Substitutions in a minibinder against an FHA domain-containing protein

The target was an FHA domain-containing protein from Solirubrobacterales.

Target sequence: MRDPRILDTPTDLKRRLEAERRGVPFVCFRDGEGTQQIIALDPDSDHLSVGRDEGCEVCIGWDERVSRLHARLERSGGSWTVYDGGLSTNGTFLNGERVHGHRVLNDRDQLRFGDTEMSFRDTTQKRSRTVVAGREVDSAAVSPAQRKVLVALCRPYKHHSPFARPASNRDIAGELVLSVESVKSHLRALFAKFDLDDLPQNEKRVRLVEHAFQHGLVRDSEL

Starting binder sequence: MKKLTLEEVKEILKEVYQELKKNGVDEEKLELLKHIYESVKHDGDTFKSKKEMKQFIKEYLNL

Folding the sequences together gives this model.
């Protein structure tokens, strides 16, 4: 949505400040009349639908580029995610990057559905950080070499085909100028790092791709 | 037409914080001002003038 006439007012700021002080994650966006809308993501709710349909919890009824059922906001493991695994026609964007399936939301992340921009706020980071402190280390521990393998693994998803599959070891090896054995070694380390070893081999690759997109380890602009 | 930039807003908030602290305003209100500072740094074009911003702060803090 491009409307340079829609600007924050002191009243808009006050309402956001009050929402922040309540300590519940929320989304904030402008409706078709330019009015600020704040929708709390109540901890007792585990999902909210996003779409043009009036039955959606987050209704973007004015935006014709938004699908009737465009995306879902879902709570998982103490975090909120946005899900668009093919629901929308025009895609869902997180911080300018197209969402591939599930994507974890962090405080101040910017979402776009059609032409409508939406801010995600979660001022509960201190409480969440305490509970998941060990998880942050796991996400940050991907080496540059492992990142290159992850990007190559995800390359077939560039064109958003519903039939896309993870790249083969041979394709990864060719792209990165590595031996197939080196690629296998990197993938084994990644499977172990993300606790995927107990899955069937073909599921390990798919789950690794999902994880990489979900946590922003691989962005659409890198494909 | 002209709105305060984020940088101008943040400087005014710092100025107001120091003034209120010097004048003995209670800590609860000073903490609310810190909250405004942290929140507004991502919404910097809210206020048209320093006068409008100071009035908002006075009303929000109930001064």
């Amino acid at each position: 949505m491009r409307d340079p006439r829609i600007l924050d007012t002191p009243t808009d700021l006050k309402r956001r400040l009050e929402a922040e002080r309540r300590g519940v994650p929320f989304v904030c966006f402008r409706d078709g009349e330019g009015t600020q809308q704040i929708i709390a993501l109540d901890p007792d709710s585990d999902h909210l639908s996003v779409g043009r349909d009036e039955g959606c919890e987050v209704c973007i009824g004015w935006d014709e580029r938004v699908s009737r059922l465009h995306a879902r906001l879902e709570r998982s493991g103490g975090s909120w995610t946005v899900y668009d695994g093919g629901l929308s026609t025009n895609g869902t964007f997180l911080n300018g990057e197209r969402v591939h399936g599930h994507r974890v939301l962090n405080d101040r992340d910017q979402l776009r559905f059609g032409d409508t921009e939406m801010s995600f706020r979660d001022t509960t980071q201190k409480r969440s950080r305490t509970v998941v402190a060990g998880r942050e280390v796991d996400s940050a521990a991907v080496s540059p070499a492992q990142r290159k393998v992850l990007v190559a693994l995800c390359r077939p998803y560039k064109h958003h085909s519903p039939f896309a599959r993870p790249a083969s070891n041979r394709d990864i090896a060719g792209e990165l100028v590595l031996s197939v054995e080196s690629v296998k070694s990197h993938l084994r380390a990644l499977f172990a790092k993300f606790d995927l070893d107990d899955l069937p081999q073909n599921e390990k690759r798919v789950r690794l791709v999902e994880h990489a997109f979900q946590h922003g380890l691989v962005r659409d602009s890198e494909l | 037409m002209k709105k305060l930039t984020l940088e101008e807003v943040k400087e005014i908030l710092k100025e107001v914080y120091q003034e209120l602290k010097k004048n003995g305003v209670d800590e609860e209100k000073l903490e609310l001002l810190k909250h405004i500072y942290e929140s507004v740094k991502h919404d910097g074009d809210t206020f048209k003038s320093k006068k409008e911003m100071k009035q908002f702060i006075k009303e929000y803090l109930n001064l």

All structures and outcomes described here were computed, and none was measured by experiment.

The first round made the substitution Asp43Gln in the second helix of the starting binder, which had no reliable docked position. The predicted direction of binding was sharply upward, and the variant became the template for further changes. Gln43 lay against target Arg16 and hydrogen-bonded to target Ser119. A longer, neutral side chain probably reached these partners while removing a negative charge near target Asp8.

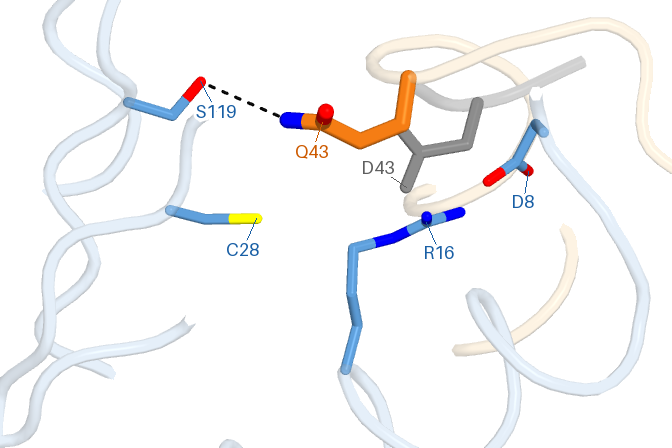
Asp43Gln near target Asp8, Arg16, Cys28 and Ser119, with the old side chain gray, the new one orange and target residues blue. Only one of the repeated predictions is pictured each time, with dashes for its possible hydrogen bonds; the discussion ignores those that don't recur across predictions.

Tyr37Phe removed a hydroxyl from a second-helix residue with no lasting target contact. Predicted affinity went down steeply. Phe37 also stayed clear of the target, but the main-chain hydrogen bond between binder Asp45 and target Arg5 disappeared. The hydroxyl may have supported the binder's own structure.

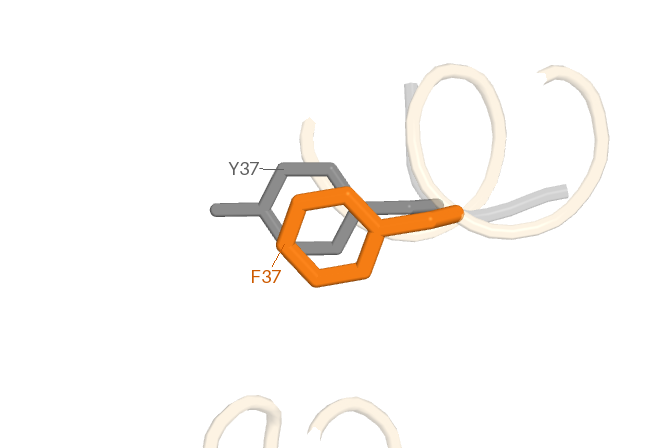
Tyr37Phe, with no target residue close enough to draw.

Next came Lys34Ile/Lys41Gln/Thr46Val. Lys34 had no regular partner, the backbone of Lys41 bonded to target Arg5, and loop residue Thr46 hydrogen-bonded to target Asp8 while resting on Asp8, Thr9, Pro10 and Leu13. With these substitutions, modelled binding weakened greatly. Val46, lacking a hydroxyl, lost Asp8, and Gln41 lost Arg5. The binder shifted toward target Glu20 and Arg21, giving up contacts with Arg16. The lost polar anchors may have allowed this slide.

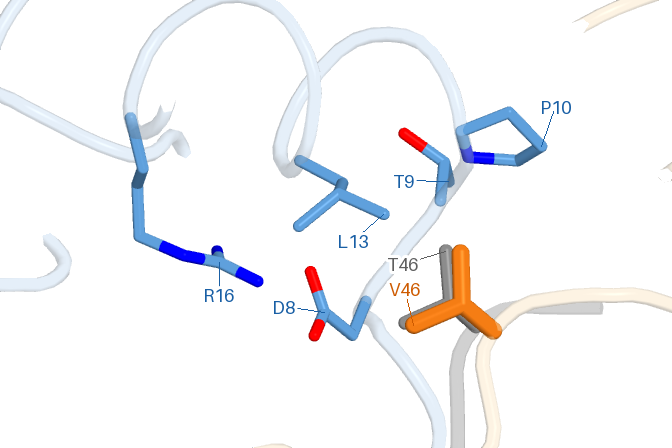
Thr46Val with target Asp8, Thr9, Pro10, Leu13 and Arg16.

Ser39Leu/His42Arg/Gln43Met replaced second-helix residues that hydrogen-bonded to target Arg16, Arg108 and Ser119, respectively. The variant behaved in the model as a severely compromised binder, with no dependable placement. Greasy side chains and an added positive charge presumably suited this arginine-rich patch poorly, although their effects could not be separated.

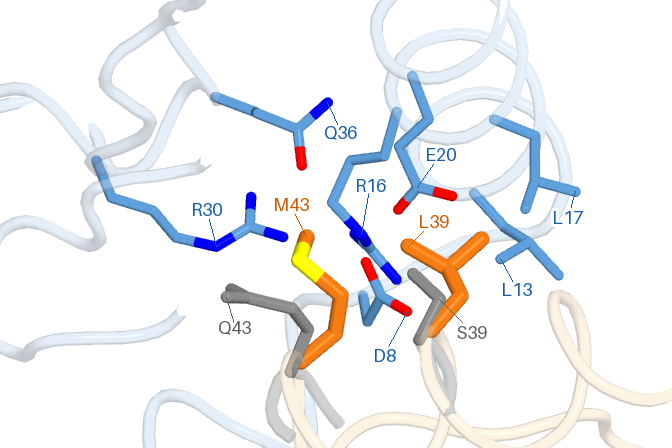
Gln43Met and Ser39Leu overlaid on the template's pose, near target residues including Asp8, Leu13, Arg16 and Glu20.

In Glu38Ser/Gly44Ala/Phe56Tyr, the outgoing Glu38 grazed target Arg108, and Gly44 grazed target Arg5 and Asp8. Phe56, on the third helix, nestled among target Pro10, Leu13, Lys14 and Leu17. Computed binding moved sharply downward, and no clear docking remained. A hydroxyl on a largely nonpolar surface, a stiffer loop or the lost charge could each have contributed.

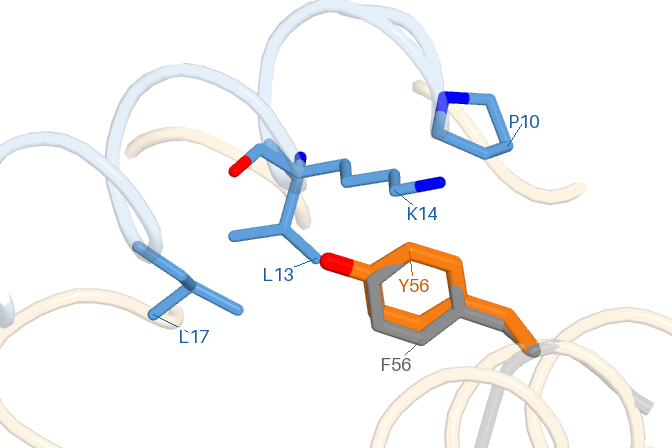
Phe56Tyr overlaid on the template's pose, with target Pro10, Leu13, Lys14 and Leu17.

Lys10Ala shortened a first-helix residue that did not engage the target. Predicted affinity fell greatly, and the binder's position became uncertain. The contacts did not explain this.

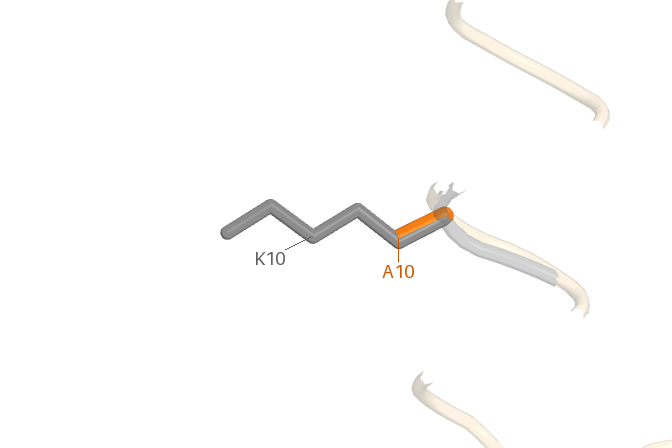
Lys10Ala overlaid on the template's pose, with no target residue near enough to show.

Lys14Glu reversed a charge on the same binder helix, also without a lasting target contact. With this substitution, expected binding weakened drastically, and the complex was again poorly defined. An effect on the binder's fold was possible, but the interface offered no explanation.

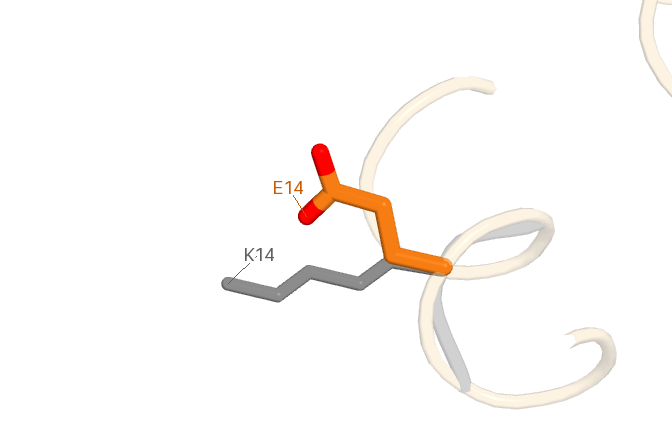
Lys14Glu overlaid on the template's pose, with no target residue in range.

Lys41Gln was then tried alone, at the residue whose backbone bonded to target Arg5. The variant was predicted to be a much poorer binder and found no settled position. Glutamine has the same backbone, so the lysine side chain probably mattered indirectly. This substitution might also have contributed to the third round's loss.

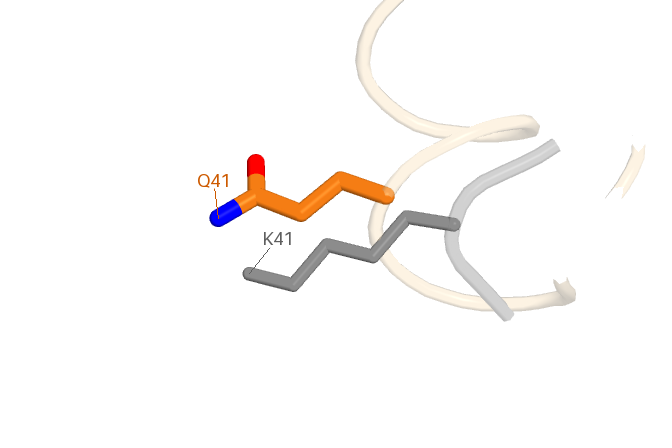
Lys41Gln, with no target residue close enough to draw.

Val40Gly/Gly44Glu/Tyr60Trp followed. Val40 touched target Leu13 and bonded through its backbone to Arg5, Gly44 skimmed target Arg5 and Asp8, and third-helix Tyr60 lay on target Leu17. The predicted trend was steeply downward, with no credible docking. Glycine may have loosened the second helix, or glutamate may have been repelled by target Asp8.

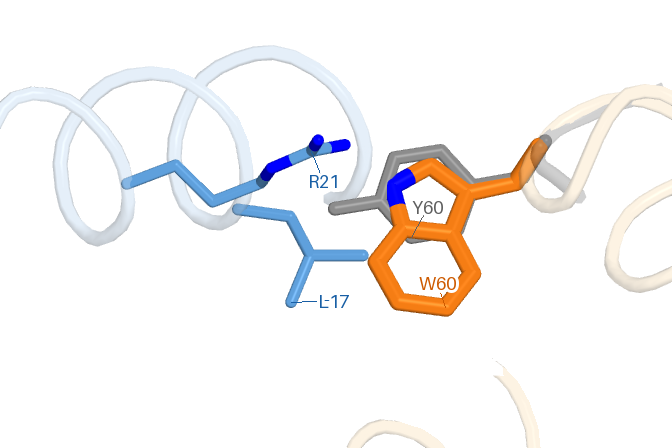
Tyr60Trp overlaid on the template's pose, beside target Leu17 and Arg21.

Glu38Asp/Ser39Glu/Asp45Pro altered the light touch of Glu38 on target Arg108, the hydrogen bond from Ser39 to target Arg16, and the salt bridge and main-chain bond from loop residue Asp45 to target Arg5. Predicted affinity went up greatly, and this variant became the template. Asp38 formed a salt bridge with target Arg108. Glu39 paired with target Arg16, Arg108 and Arg121 and leaned on Leu13, despite lying near the like-charged Glu20. Pro45 rested against target Arg5, and binder His35 gained a hydrogen bond to target Glu20, while Val40 left Leu13. Matching carboxylates to clustered arginines seemed the likeliest benefit, though no substitution was tested alone.

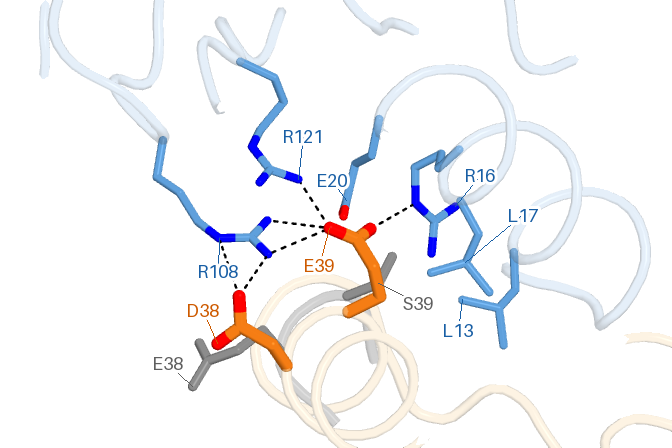
Ser39Glu and Glu38Asp with target Leu13, Arg16, Leu17, Glu20, Arg108 and Arg121.

Gly44Pro changed the loop residue that brushed target Arg5 and Asp8. With proline there, computed binding weakened greatly. Pro44 only grazed Asp8. Binder Gln43 exchanged target Ser119 for Asp8, and hydrogen bonds from binder Lys3 and His35 were lost, despite new packing on target Leu17. Every replacement of Gly44 had appeared in a much poorer variant, suggesting that the turn needed glycine's conformational freedom.

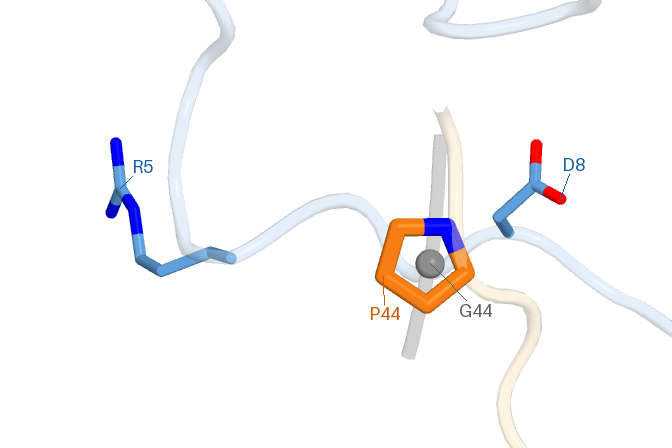
Gly44Pro with target Arg5 and Asp8.

His35Asn/Gln43Ser/Phe56Gln replaced the binder's hydrogen-bond partners for target Glu20 and Ser119, along with the ring lying between target Pro10 and Leu17. The variant was modelled as a badly compromised binder without a defined position. Serine was probably too short to replace glutamine, and a polar amide a poor substitute for the ring, but neither was isolated.

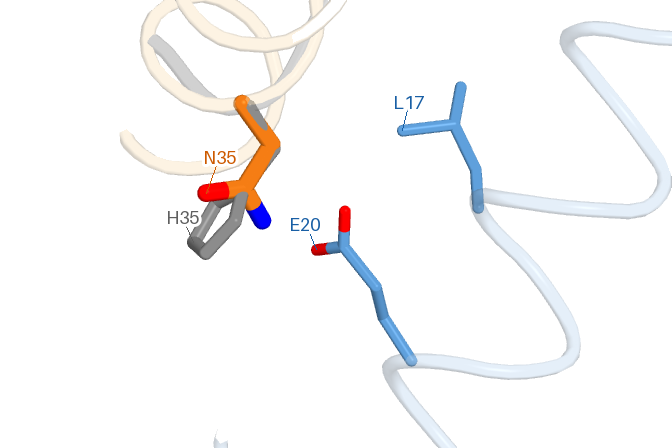
His35Asn overlaid on the template's pose, with target Leu17 and Glu20.

Pro45Gly/Phe47Asn/Glu52Tyr involved the loop and third helix, where Pro45 met target Arg5, Phe47 covered Pro10 and Leu13, and Glu52 touched Pro10. The predicted direction was strongly downward. Gly45 scarcely reached Arg5, Asn47 merely brushed target Asp3 and Ile6, and Tyr52 made no lasting contact. The binder moved, gaining a salt bridge from its Glu31 to target Arg21 but losing that from Asp38 to Arg108. Loss of nonpolar cover around Pro10 plausibly freed it to slip.

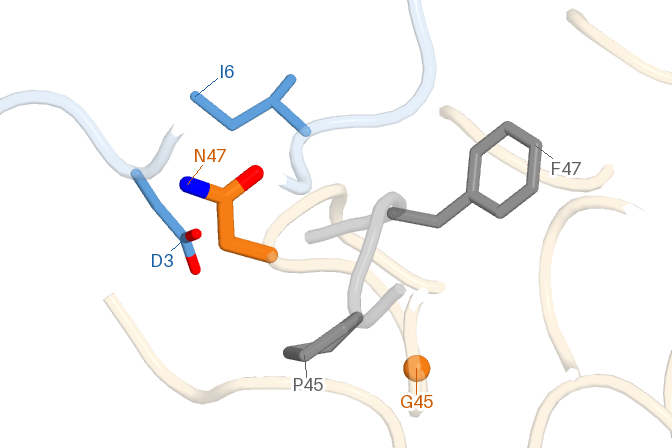
Phe47Asn and Pro45Gly near target Asp3 and Ile6, with the old binder laid onto the new pose.

Lys48Ala trimmed a loop residue with no persistent target contact. Predicted affinity stayed about the same, and the template was retained. Ala48 likewise made no contact, so this side chain appeared dispensable.

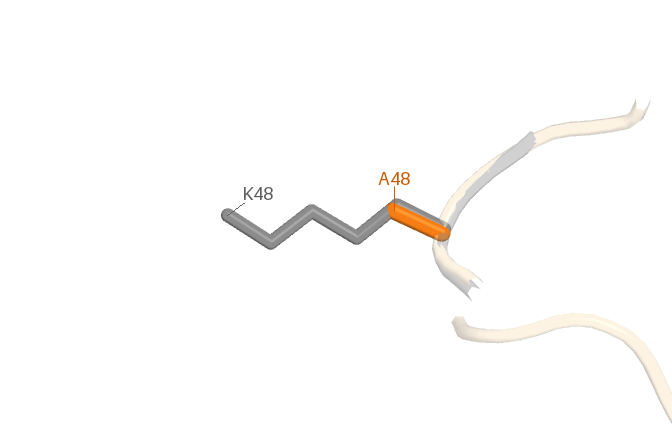
Lys48Ala, with no target residue near enough to show.

In Leu32Trp/Ile36Val/Tyr60Trp, second-helix Leu32 had grazed target Arg21, Ile36 had grazed Leu13 and Leu17, and Tyr60 had rested on Leu17. With these substitutions, modelled binding held steady, and they were not carried forward. Trp32 spread over target Leu17, Glu20 and Arg21, and Trp60 over Lys14, Leu17, Glu18 and Arg21, while Val36 remained marginal. Broader coverage of this mostly charged surface apparently offered little net gain. The tolerance of Trp60 here suggested that the ninth round's loss arose from its companions.

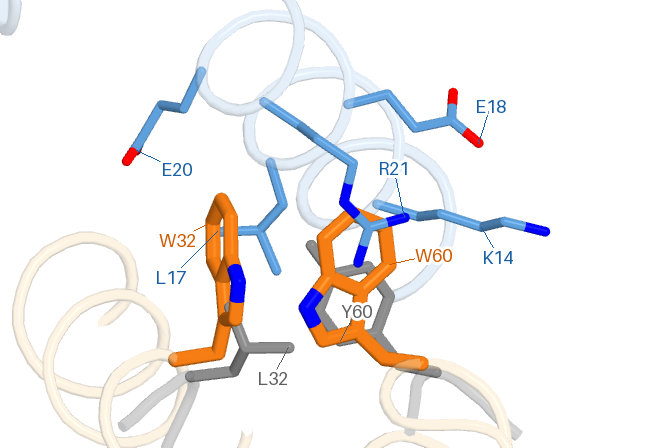
Tyr60Trp and Leu32Trp with target Lys14, Leu17, Glu18, Glu20 and Arg21.

His35Gln replaced the residue hydrogen-bonded to target Glu20. The variant was predicted to be roughly equivalent to the template, which stayed in place. Gln35 only skimmed target Leu17, Glu20 and Arg21, so the histidine's bond probably contributed little.

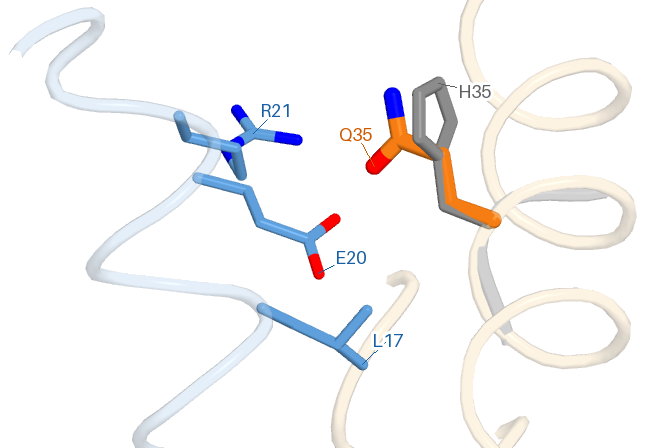
His35Gln with target Leu17, Glu20 and Arg21.

Lys3Tyr changed a residue near the binder's amino terminus that hydrogen-bonded to the backbone of target Ile6 and Asp8. Computed binding went down. Tyr3 held no steady contact, and binder Asp38, Gln43 and Glu52 lost their links to target Arg108, Ser119 and Pro10, respectively. The flexible lysine had probably tethered this edge of the interface by reaching main-chain carbonyls.

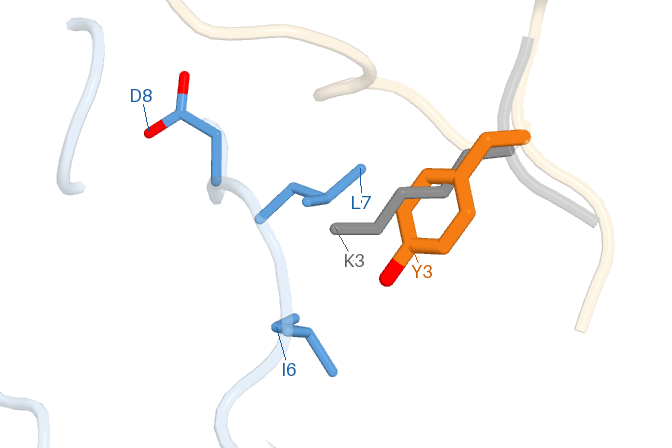
Lys3Tyr with target Ile6, Leu7 and Asp8.

Phe56Met exchanged the ring on target Pro10, Leu13, Lys14 and Leu17 for a flexible chain. Predicted affinity declined. Met56 kept Pro10 and Lys14 but missed both leucines. Binder Tyr60 gained target Glu18 and Arg21, while binder His35 and Gln43 lost their hydrogen bonds. Together with the tyrosine and glutamine variants, this suggested that the site preferred a broad, wholly nonpolar ring.

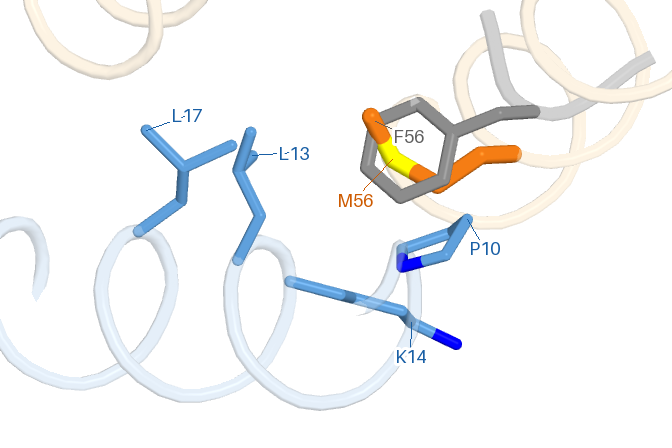
Phe56Met with target Pro10, Leu13, Lys14 and Leu17.

The best design was therefore the tenth round's template, carrying Glu38Asp/Ser39Glu/Gln43/Asp45Pro, with Gln43 inherited from the first round. It had a well-defined modelled interface and was predicted to bind far better than the starting design.

Final binder sequence: MKKLTLEEVKEILKEVYQELKKNGVDEEKLELLKHIYDEVKHQGPTFKSKKEMKQFIKEYLNL

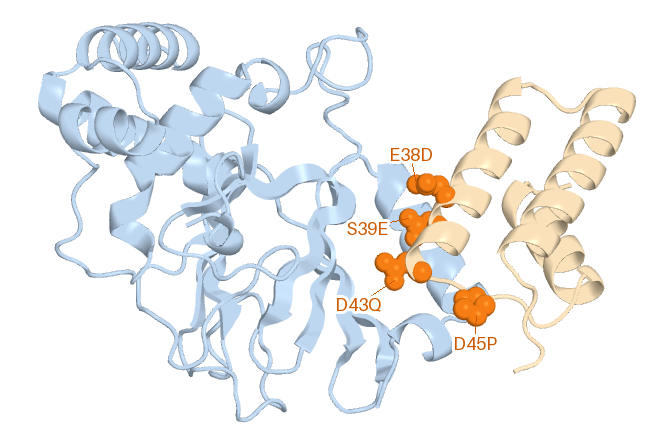
The final complex, with the target pale blue, the binder pale orange and side chains that differ from the start as orange spheres.

The predictions favored a binder that served two neighboring target surfaces. The polar patch of Arg16, Arg108, Arg121 and Ser119 was best met by carboxylates at binder positions 38 and 39, with hydrogen bonds from His42 and a neutral Gln43. The nonpolar stripe of target Pro10, Leu13 and Leu17 was best covered by binder Phe47 and Phe56, flanked by an aromatic residue at 60. Binder Lys3, Pro45 and Thr46 held the target's amino-terminal segment, and the turn favored Gly44.

The predictions argued against greasy or positive side chains facing the arginines, polar or slimmer replacements for the phenylalanines, and loss of Lys3. Extra bulk near target Arg21 brought no evident gain. Binder positions 35 and 48 tolerated change, but Lys10, Lys14, Tyr37 and Lys41 were sensitive in the earlier template, so a side chain's distance from the target did not make it safe to replace.